Side-chain swaps in a nanobody against a Methylobacterium DUF6197 family protein

The target is a DUF6197 family protein from Methylobacterium.

Target sequence: MSDALEQLRASRSLLADPAAWTRETYARDRYGDPVHSAFDEAACWCAYGALERQGASGSSEASEYLRSAALVLFDSWPACVNDDRGHEAVLHMFDRAIELAESQS

Starting nanobody, numbered sequentially along the chain: QVQLQESGGGLVQSGGSLRLSCAASRNILSLSIVGWYRQAPGNQRELVASIARIGLTVYVDSVKGRFTISRDIAENTVYLQMNSLNPEDTAVYYCKGVRDRGYGVTEYWGKGTQVTVSS

Predicted structure:
């Protein structure tokens, strides 16, 4: 399993609970204040924040799969899908990104 | 700032082939995604195919098996090879480049090139 596929799957799992998902910033603590996505106090994440939590930078292969998924599903970008279409669309975007990554292995 | 210029459009008979080129003014690897879009009269622009920085290609269902997106990094050019063309492929084809930095996204569009497929 590639690092990208593992990171996408871990991010999808992290975001499965709506309480672990947020808008407008990469991550928030339990008080709703923005924090770095990798910090122990982070409690919820946007799509890119979840990937960053898993070690996948914006330039990573995992982020490339997520961008391609956002494009094919929504003609959009992951941050826009996250903030404008919401949690269910984010999960769909990750599922498609996982599918794309699986087809490359 | 990136400028994109399409070429290679024209008139072709049904069943024919065309190759579109999208020349970029800067290194195409600075773009997260380069994609081809098309717009037929009276319709919205729609995605046709894309190529990510890492080389991942994505196609919409209507063109799978007929169209191939590719690139030449040294020439800063992205191509769309269009085979088995039919009249429904008639449209203006646009090249789009995207720089996605998370909560900062910039889009660059070419001017378009006309593709006309006669029956």
């Amino acid at each position: 399993m590639s690092d990208a596929l593992e990171q996408l799957r871990a991010s999808r799992s992290l975001l499965a609970d709506p309480a672990a998902w947020t808008r407008e910033t990469y991550a928030r603590d339990r008080y709703g204040d923005p924090v770095h996505s990798a910090f122990d106090e982070a409690a919820c994440w946007c799509a890119y924040g979840a990937l960053e939590r898993q070690g996948a930078s914006g330039s990573s292969e995992a982020s490339e799969y997520l961008r391609s998924a956002a494009l094919v599903l929504f003609d959009s970008w992951p941050a826009c899908v996250n903030d404008d279409r919401g949690h269910e669309a984010v999960l769909h975007m990750f599922d498609r990104a996982i599918e794309l990554a699986e087809s490359q292995s | 700032q990136v400028q994109l210029q399409e070429s290679g459009g024209g008139l072709v008979q049904s069943g024919g082939s065309l190759r579109l080129s999208c020349a970029a003014s800067r290194n195409i690897l600075s773009l997260s995604i380069v994609g081809w879009y098309r717009q037929a009269p009276g319709n919205q622009r729609e995605l046709v195919a894309s190529i990510a920085r890492i080389g991942l290609t994505v196609y919409v269902d209507s063109v799978k098996g007929r169209f191939t997106i590719s690139r030449d990094i040294a020439e800063n050019t992205v191509y769309l090879q269009m085979n088995s063309l039919n009249p429904e492929d008639t449209a203006v084809y646009y090249c789009k480049g995207v720089r996605d930095r998370g909560y900062g996204v910039t889009e660059y569009w070419g001017k378009g090139t006309q593709v006309t497929v006669s029956s």

All structures and binding effects described here were computed, and however believable, none was measured.

The first mutant combined S50I and R53K in CDR2 of the starting design, the initial reference. S50 had grazed the target's L71, while R53 formed a salt bridge and a backbone hydrogen bond with the target's E64. The pair was predicted to be damaging. I50 pressed against the target's S68 and L71, but K53 hardly reached E64, and the binder's Y37 and L47 lost packing. Either swap could have been responsible.

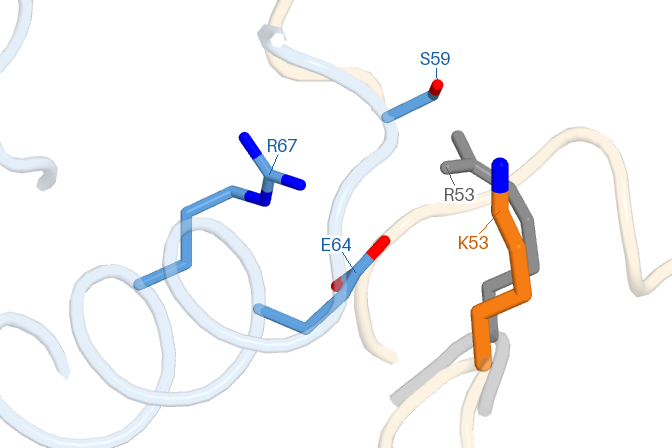
R53K near the target's S59, E64 and R67, with the old side chain in gray, the new one in orange and target residues in blue. Only one of the repeated predictions is pictured each time, with dashes for its possible hydrogen bonds; the text counts only contacts that most of the models share.

L56Q changed a CDR2 leucine that lay against the target's helical residues Y65 and Q104. The predicted loss was large. The complex could not be modelled reliably, though a polar amide would plausibly cover that surface less well than leucine.

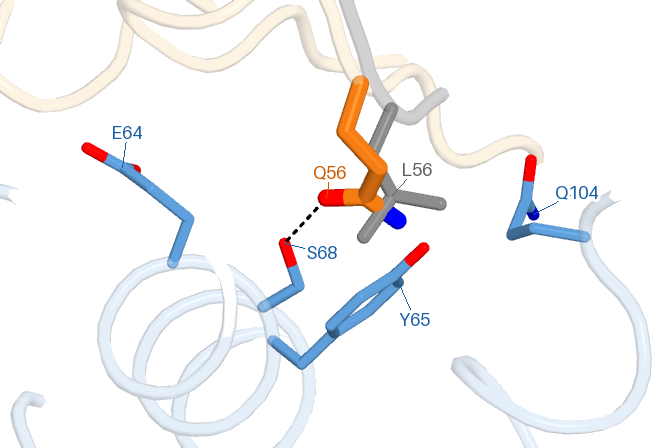
L56Q with the target's E64, Y65, S68 and Q104.

S50D replaced the serine at the edge of the target's L71. This mutant ranked far lower. No trustworthy binding arrangement emerged, but burying a charge beside a leucine is likely to be costly.

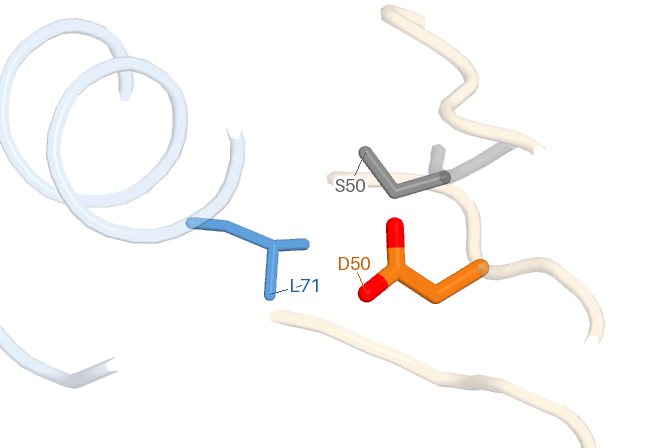
S50D beside the target's L71.

I33L in CDR1 came together with D100S in CDR3. I33 had rested on the target's R67 and L71, and D100 had hydrogen-bonded to the target's Y48 while touching R67. The combination was computed to be strongly unfavorable. Its placement on the target was uncertain, and the effects of the two swaps could not be separated.

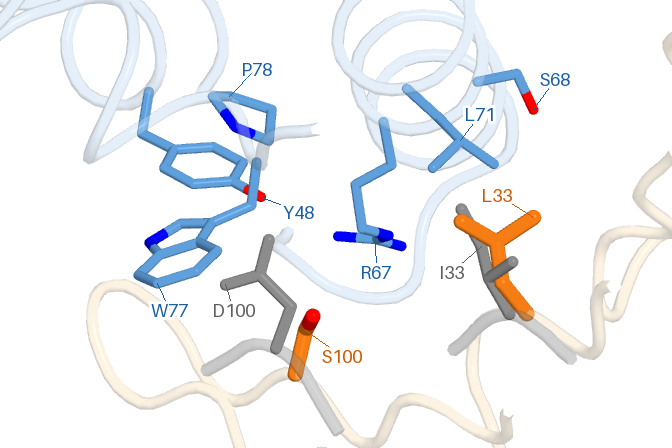
I33L and D100S among the target's Y48, R67, L71 and W77.

S32N altered a CDR1 serine that leaned on the target's R67. It brought a predicted gain and became the reference. N32 kept that contact and added a hydrogen bond to the target's E64, while the binder's D100 gained a salt bridge to R67. The longer polar side chain apparently suited this charged helix face, outweighing the loss of R53's backbone bond to E64 and of Y37's packing against the target's D75.

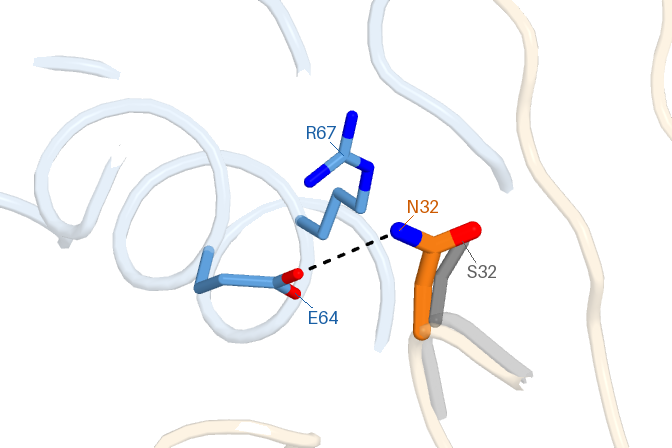
S32N with the target's E64 and R67.

R53D reversed the charge of an arginine that now paired with the target's E64 and hydrogen-bonded to the backbone of its S59. The swap was predicted to be highly deleterious. Both bonds vanished, and D53 sat against E64, where the like charges probably repelled each other.

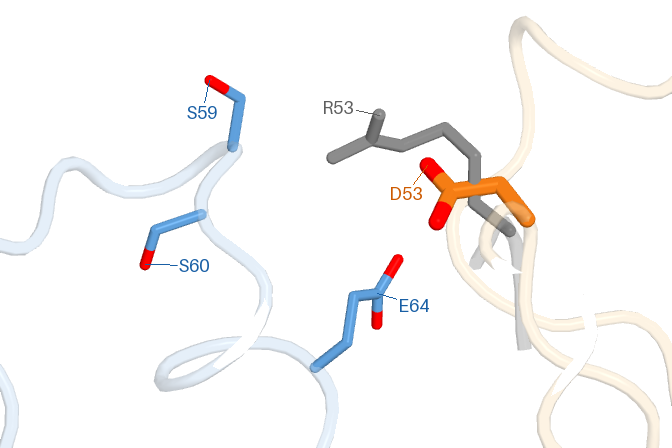
R53D near the target's S59, S60 and E64.

D100E lengthened the aspartate that linked the target's Y48 and R67. A large loss was predicted. E100 retained the hydrogen bond and the salt bridge but no longer packed against R67, and the binder's I54 slipped off the target's E61. The extra methylene may have spoiled a close fit even though the charge was conserved.

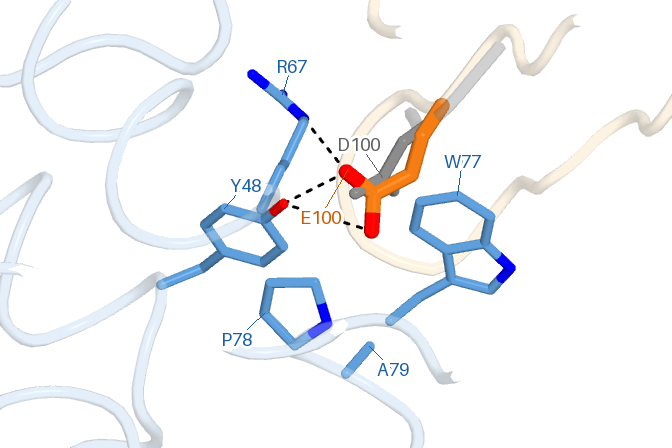
D100E with the target's Y48, R67 and W77.

V98I enlarged a CDR3 valine that sat against the target's W77. It was predicted to be neutral, and the valine stayed. I98 left W77 and only brushed the target's L71, while the binder's E107 lost a hydrogen bond to W77. Extra bulk seemed to buy nothing here.

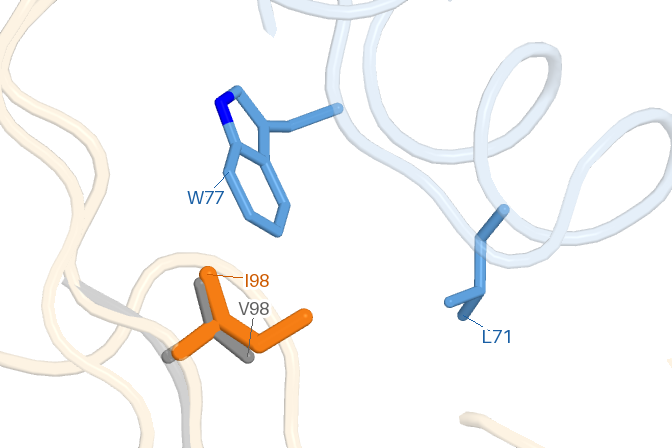
V98I near the target's L71 and W77.

D100H put a ring in place of the aspartate bonded to the target's Y48 and R67. The mutant ranked much lower. H100 touched the target's R67 and W77 but made neither bond, and the binder's N32, R53 and I54 lost contacts, although Y37 regained one. The ring was probably the wrong shape to bond with Y48.

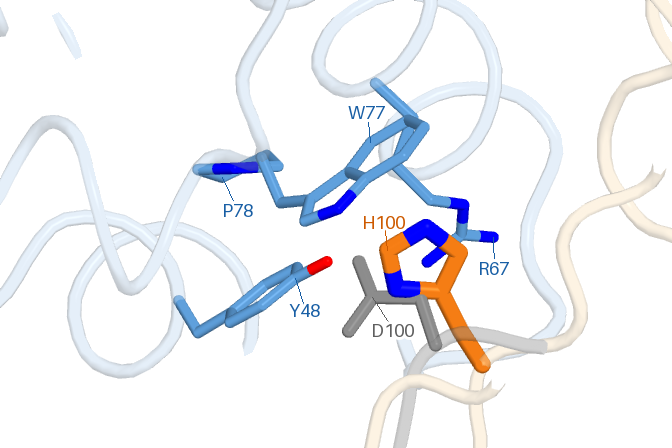
D100H with the target's Y48, R67 and W77.

R53Q exchanged the arginine that held the target's S59 and E64 for a neutral amide. This was computed to be unfavorable. Q53 made only glancing contact with E64, so the likely cost was giving up arginine's bonds without forming a replacement.

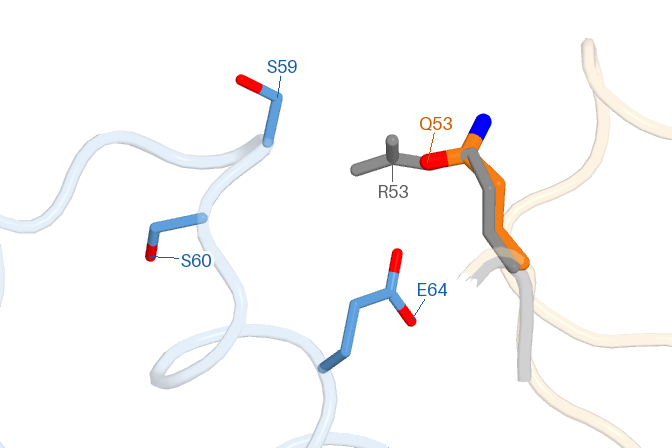
R53Q near the target's S59, S60 and E64.

G102P changed a CDR3 glycine that skimmed the target's Y26, Y48 and A79. It was predicted to be severely damaging, and no dependable model of the complex resulted. Proline adds bulk and restricts the backbone, either of which could have disturbed the loop.

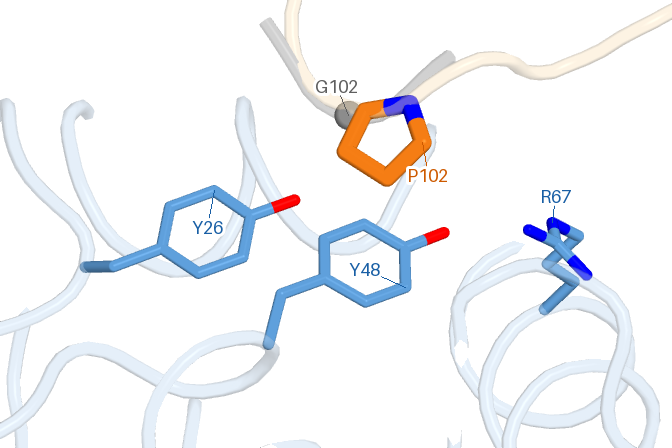
G102P with the target's Y26, Y48 and R67.

V98A trimmed the valine next to the target's W77. The swap was predicted to be advantageous and joined S32N in the reference. A98 still touched W77, and the binder's I33 and D100 now reached it too. A smaller side chain probably let these neighbors close around the tryptophan, something isoleucine had not achieved.

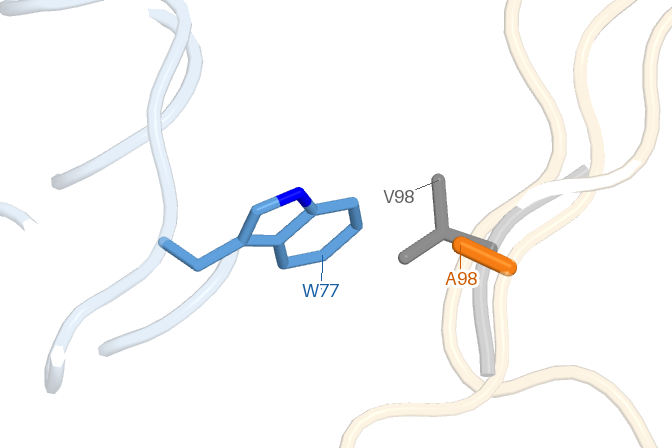
V98A beside the target's W77.

S50G was paired with G104N in CDR3. S50 had lightly touched the target's L71, and G104 had no persistent target contact. This mutant ranked higher, and both swaps were carried forward. G50 still only grazed L71 and N104 found no steady partner, so the contacts did not explain the predicted gain or show which swap supplied it.

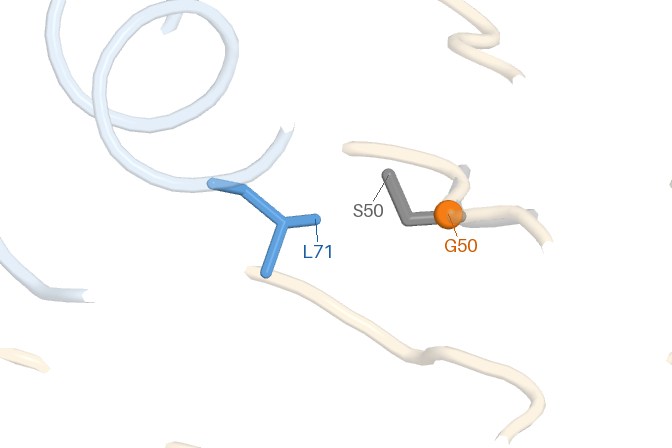
S50G beside the target's L71.

D100E was then combined with V105P in CDR3. D100 now bonded to the target's Y48 and R67, the latter through a backbone hydrogen bond as well as the salt bridge, and both D100 and V105 touched the target's W77. The pair was computed to be very unfavorable. P105 stayed on W77, but E100 lost the packing and backbone bond with R67, and the binder's I33, R53 and Y103 shed contacts. Given its earlier showing alone, glutamate may have been enough to cause this, leaving proline's effect unknown.

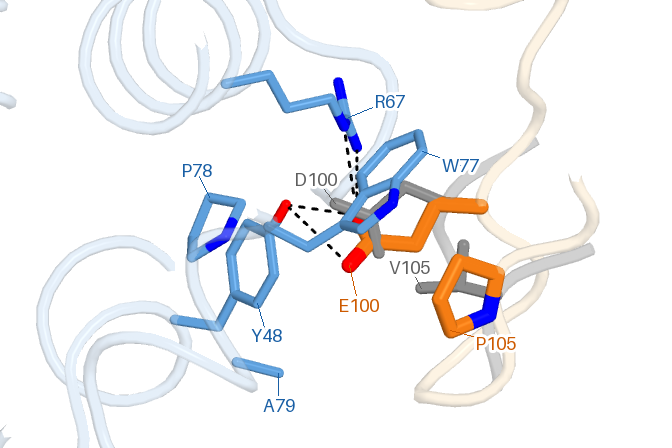
D100E and V105P with the target's Y48, R67 and W77.

D100N removed the charge from the same aspartate, lodged among the target's Y48, R67 and W77. It was predicted to be tolerated, with no clear gain, so D100 remained. N100 gave up the salt bridge but kept the packing and hydrogen bonds, and the binder's R101 picked up the target's G58. Set beside glutamate and histidine, this suggested that size and hydrogen-bond geometry mattered more than charge.

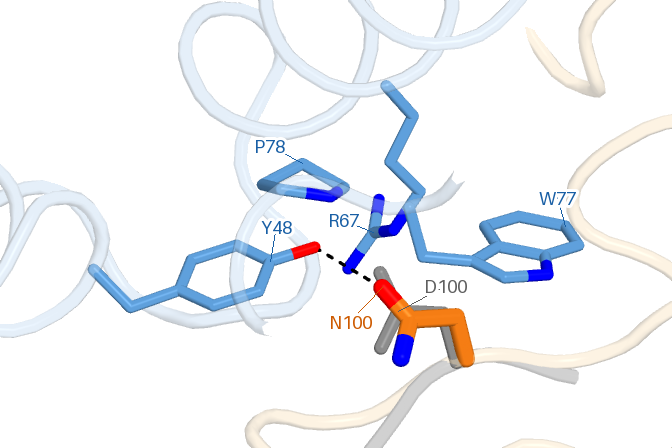
D100N with the target's Y48, R67 and W77.

R53N shortened the residue that engaged the target's S59 and E64. The mutant ranked about level with the reference, which kept its arginine. N53 hydrogen-bonded to E64, as Q53 had not. A well-placed neutral donor could apparently stand in for the salt bridge.

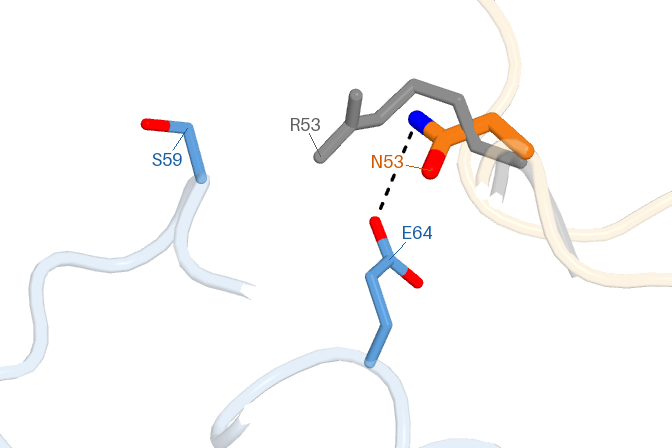
R53N with the target's S59 and E64.

G102D gave a side chain to the glycine bordering the target's Y26, Y48 and A79. It was predicted to be deleterious. D102 hydrogen-bonded to Y26 and formed a salt bridge with the target's R67, but the binder's D100 lost packing against Y48, and its Y103 came away from the target's D83. The new bonds seem to have displaced more valuable contacts, and with the proline result this pointed to a need for glycine's small size or flexibility.

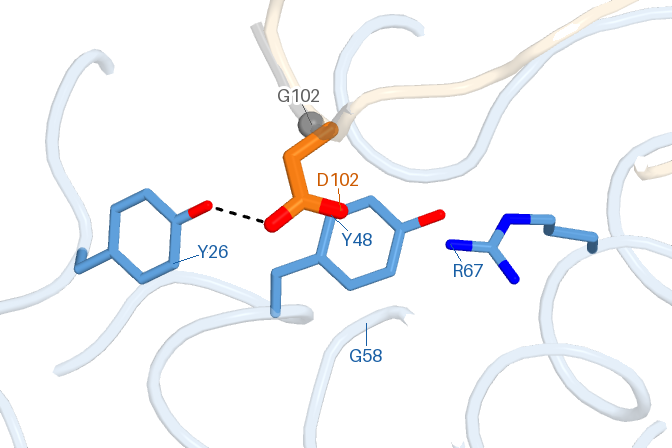
G102D with the target's Y26, Y48 and R67.

N32D charged the asparagine that bonded to the target's E64 and lay against its R67. Predicted binding was essentially unchanged, and N32 was retained. D32 traded the E64 hydrogen bond for a salt bridge to R67. The binder's R53 and I54 gained backbone bonds to E64, but D100 lost its backbone bond to R67, and R53 came near that like charge. These changes appeared to cancel.

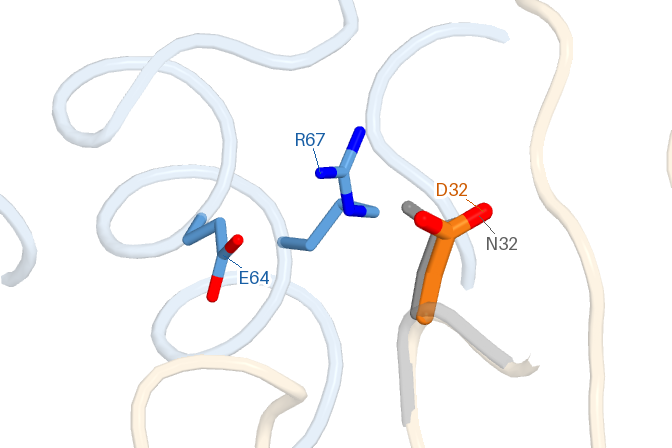
N32D with the target's E64 and R67.

L56K replaced the leucine that now covered the target's Y65, L100 and Q104. The result was a predicted loss. K56 still lay along Y65 and L100 and hydrogen-bonded to the target's S103 and L100 backbone, but it left Q104. As with glutamine, a polar tip was probably a poor exchange for leucine's branched hydrophobic surface.

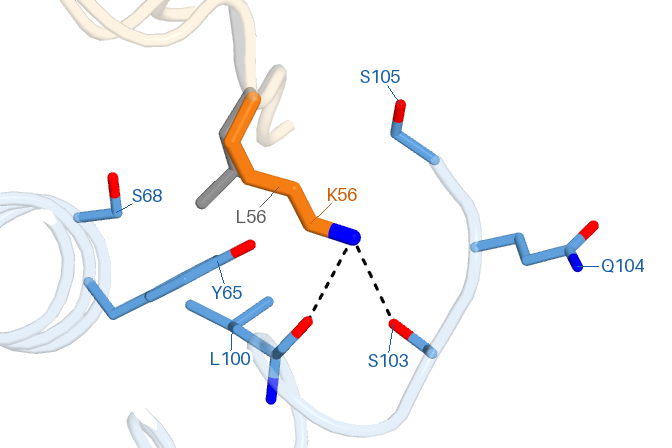
L56K with the target's Y65, L100, S103 and Q104.

The best design overall carried S32N, S50G, V98A and G104N. It ranked far higher than the start, and its interface was predicted with confidence.

Final sequence: QVQLQESGGGLVQSGGSLRLSCAASRNILSLNIVGWYRQAPGNQRELVAGIARIGLTVYVDSVKGRFTISRDIAENTVYLQMNSLNPEDTAVYYCKGARDRGYNVTEYWGKGTQVTVSS

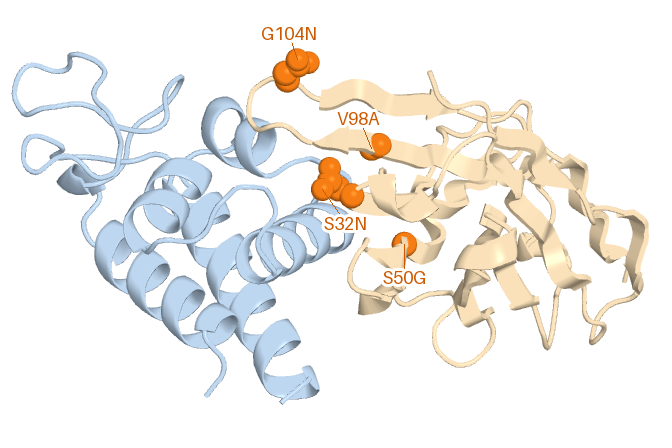
The whole final complex, with the target in pale blue, the binder in pale orange and the side chains that differ from the start as orange spheres.

Against this target, the predictions favor short polar residues facing the charged helix that bears E64 and R67. Binder position 32 did best with asparagine or aspartate, and position 53 with arginine or asparagine bonded to E64. Position 100 needed the compact shape of aspartate or asparagine to bond with the target's Y48 while fitting against R67.

Around the nonpolar surfaces, the predictions favor leucine at binder position 56, over the target's Y65 and L100, and alanine at 98, leaving room for neighbors to meet the target's W77. Glycine was preferred at 102, next to the binder's Y103, which spanned the target's E24 to Y26, A79 and D83. G50 and N104 were supported only as a pair. The binder's I33, Y37, L47, I54, V58, Y103, V105 and E107 also carried the modelled interface, but none was varied alone.

The predictions argue against aspartate at 50 or 53, glutamine at 53, glutamine or lysine at 56, glutamate or histidine at 100, and proline or aspartate at 102. They favor a new bond only when the existing fit survives it.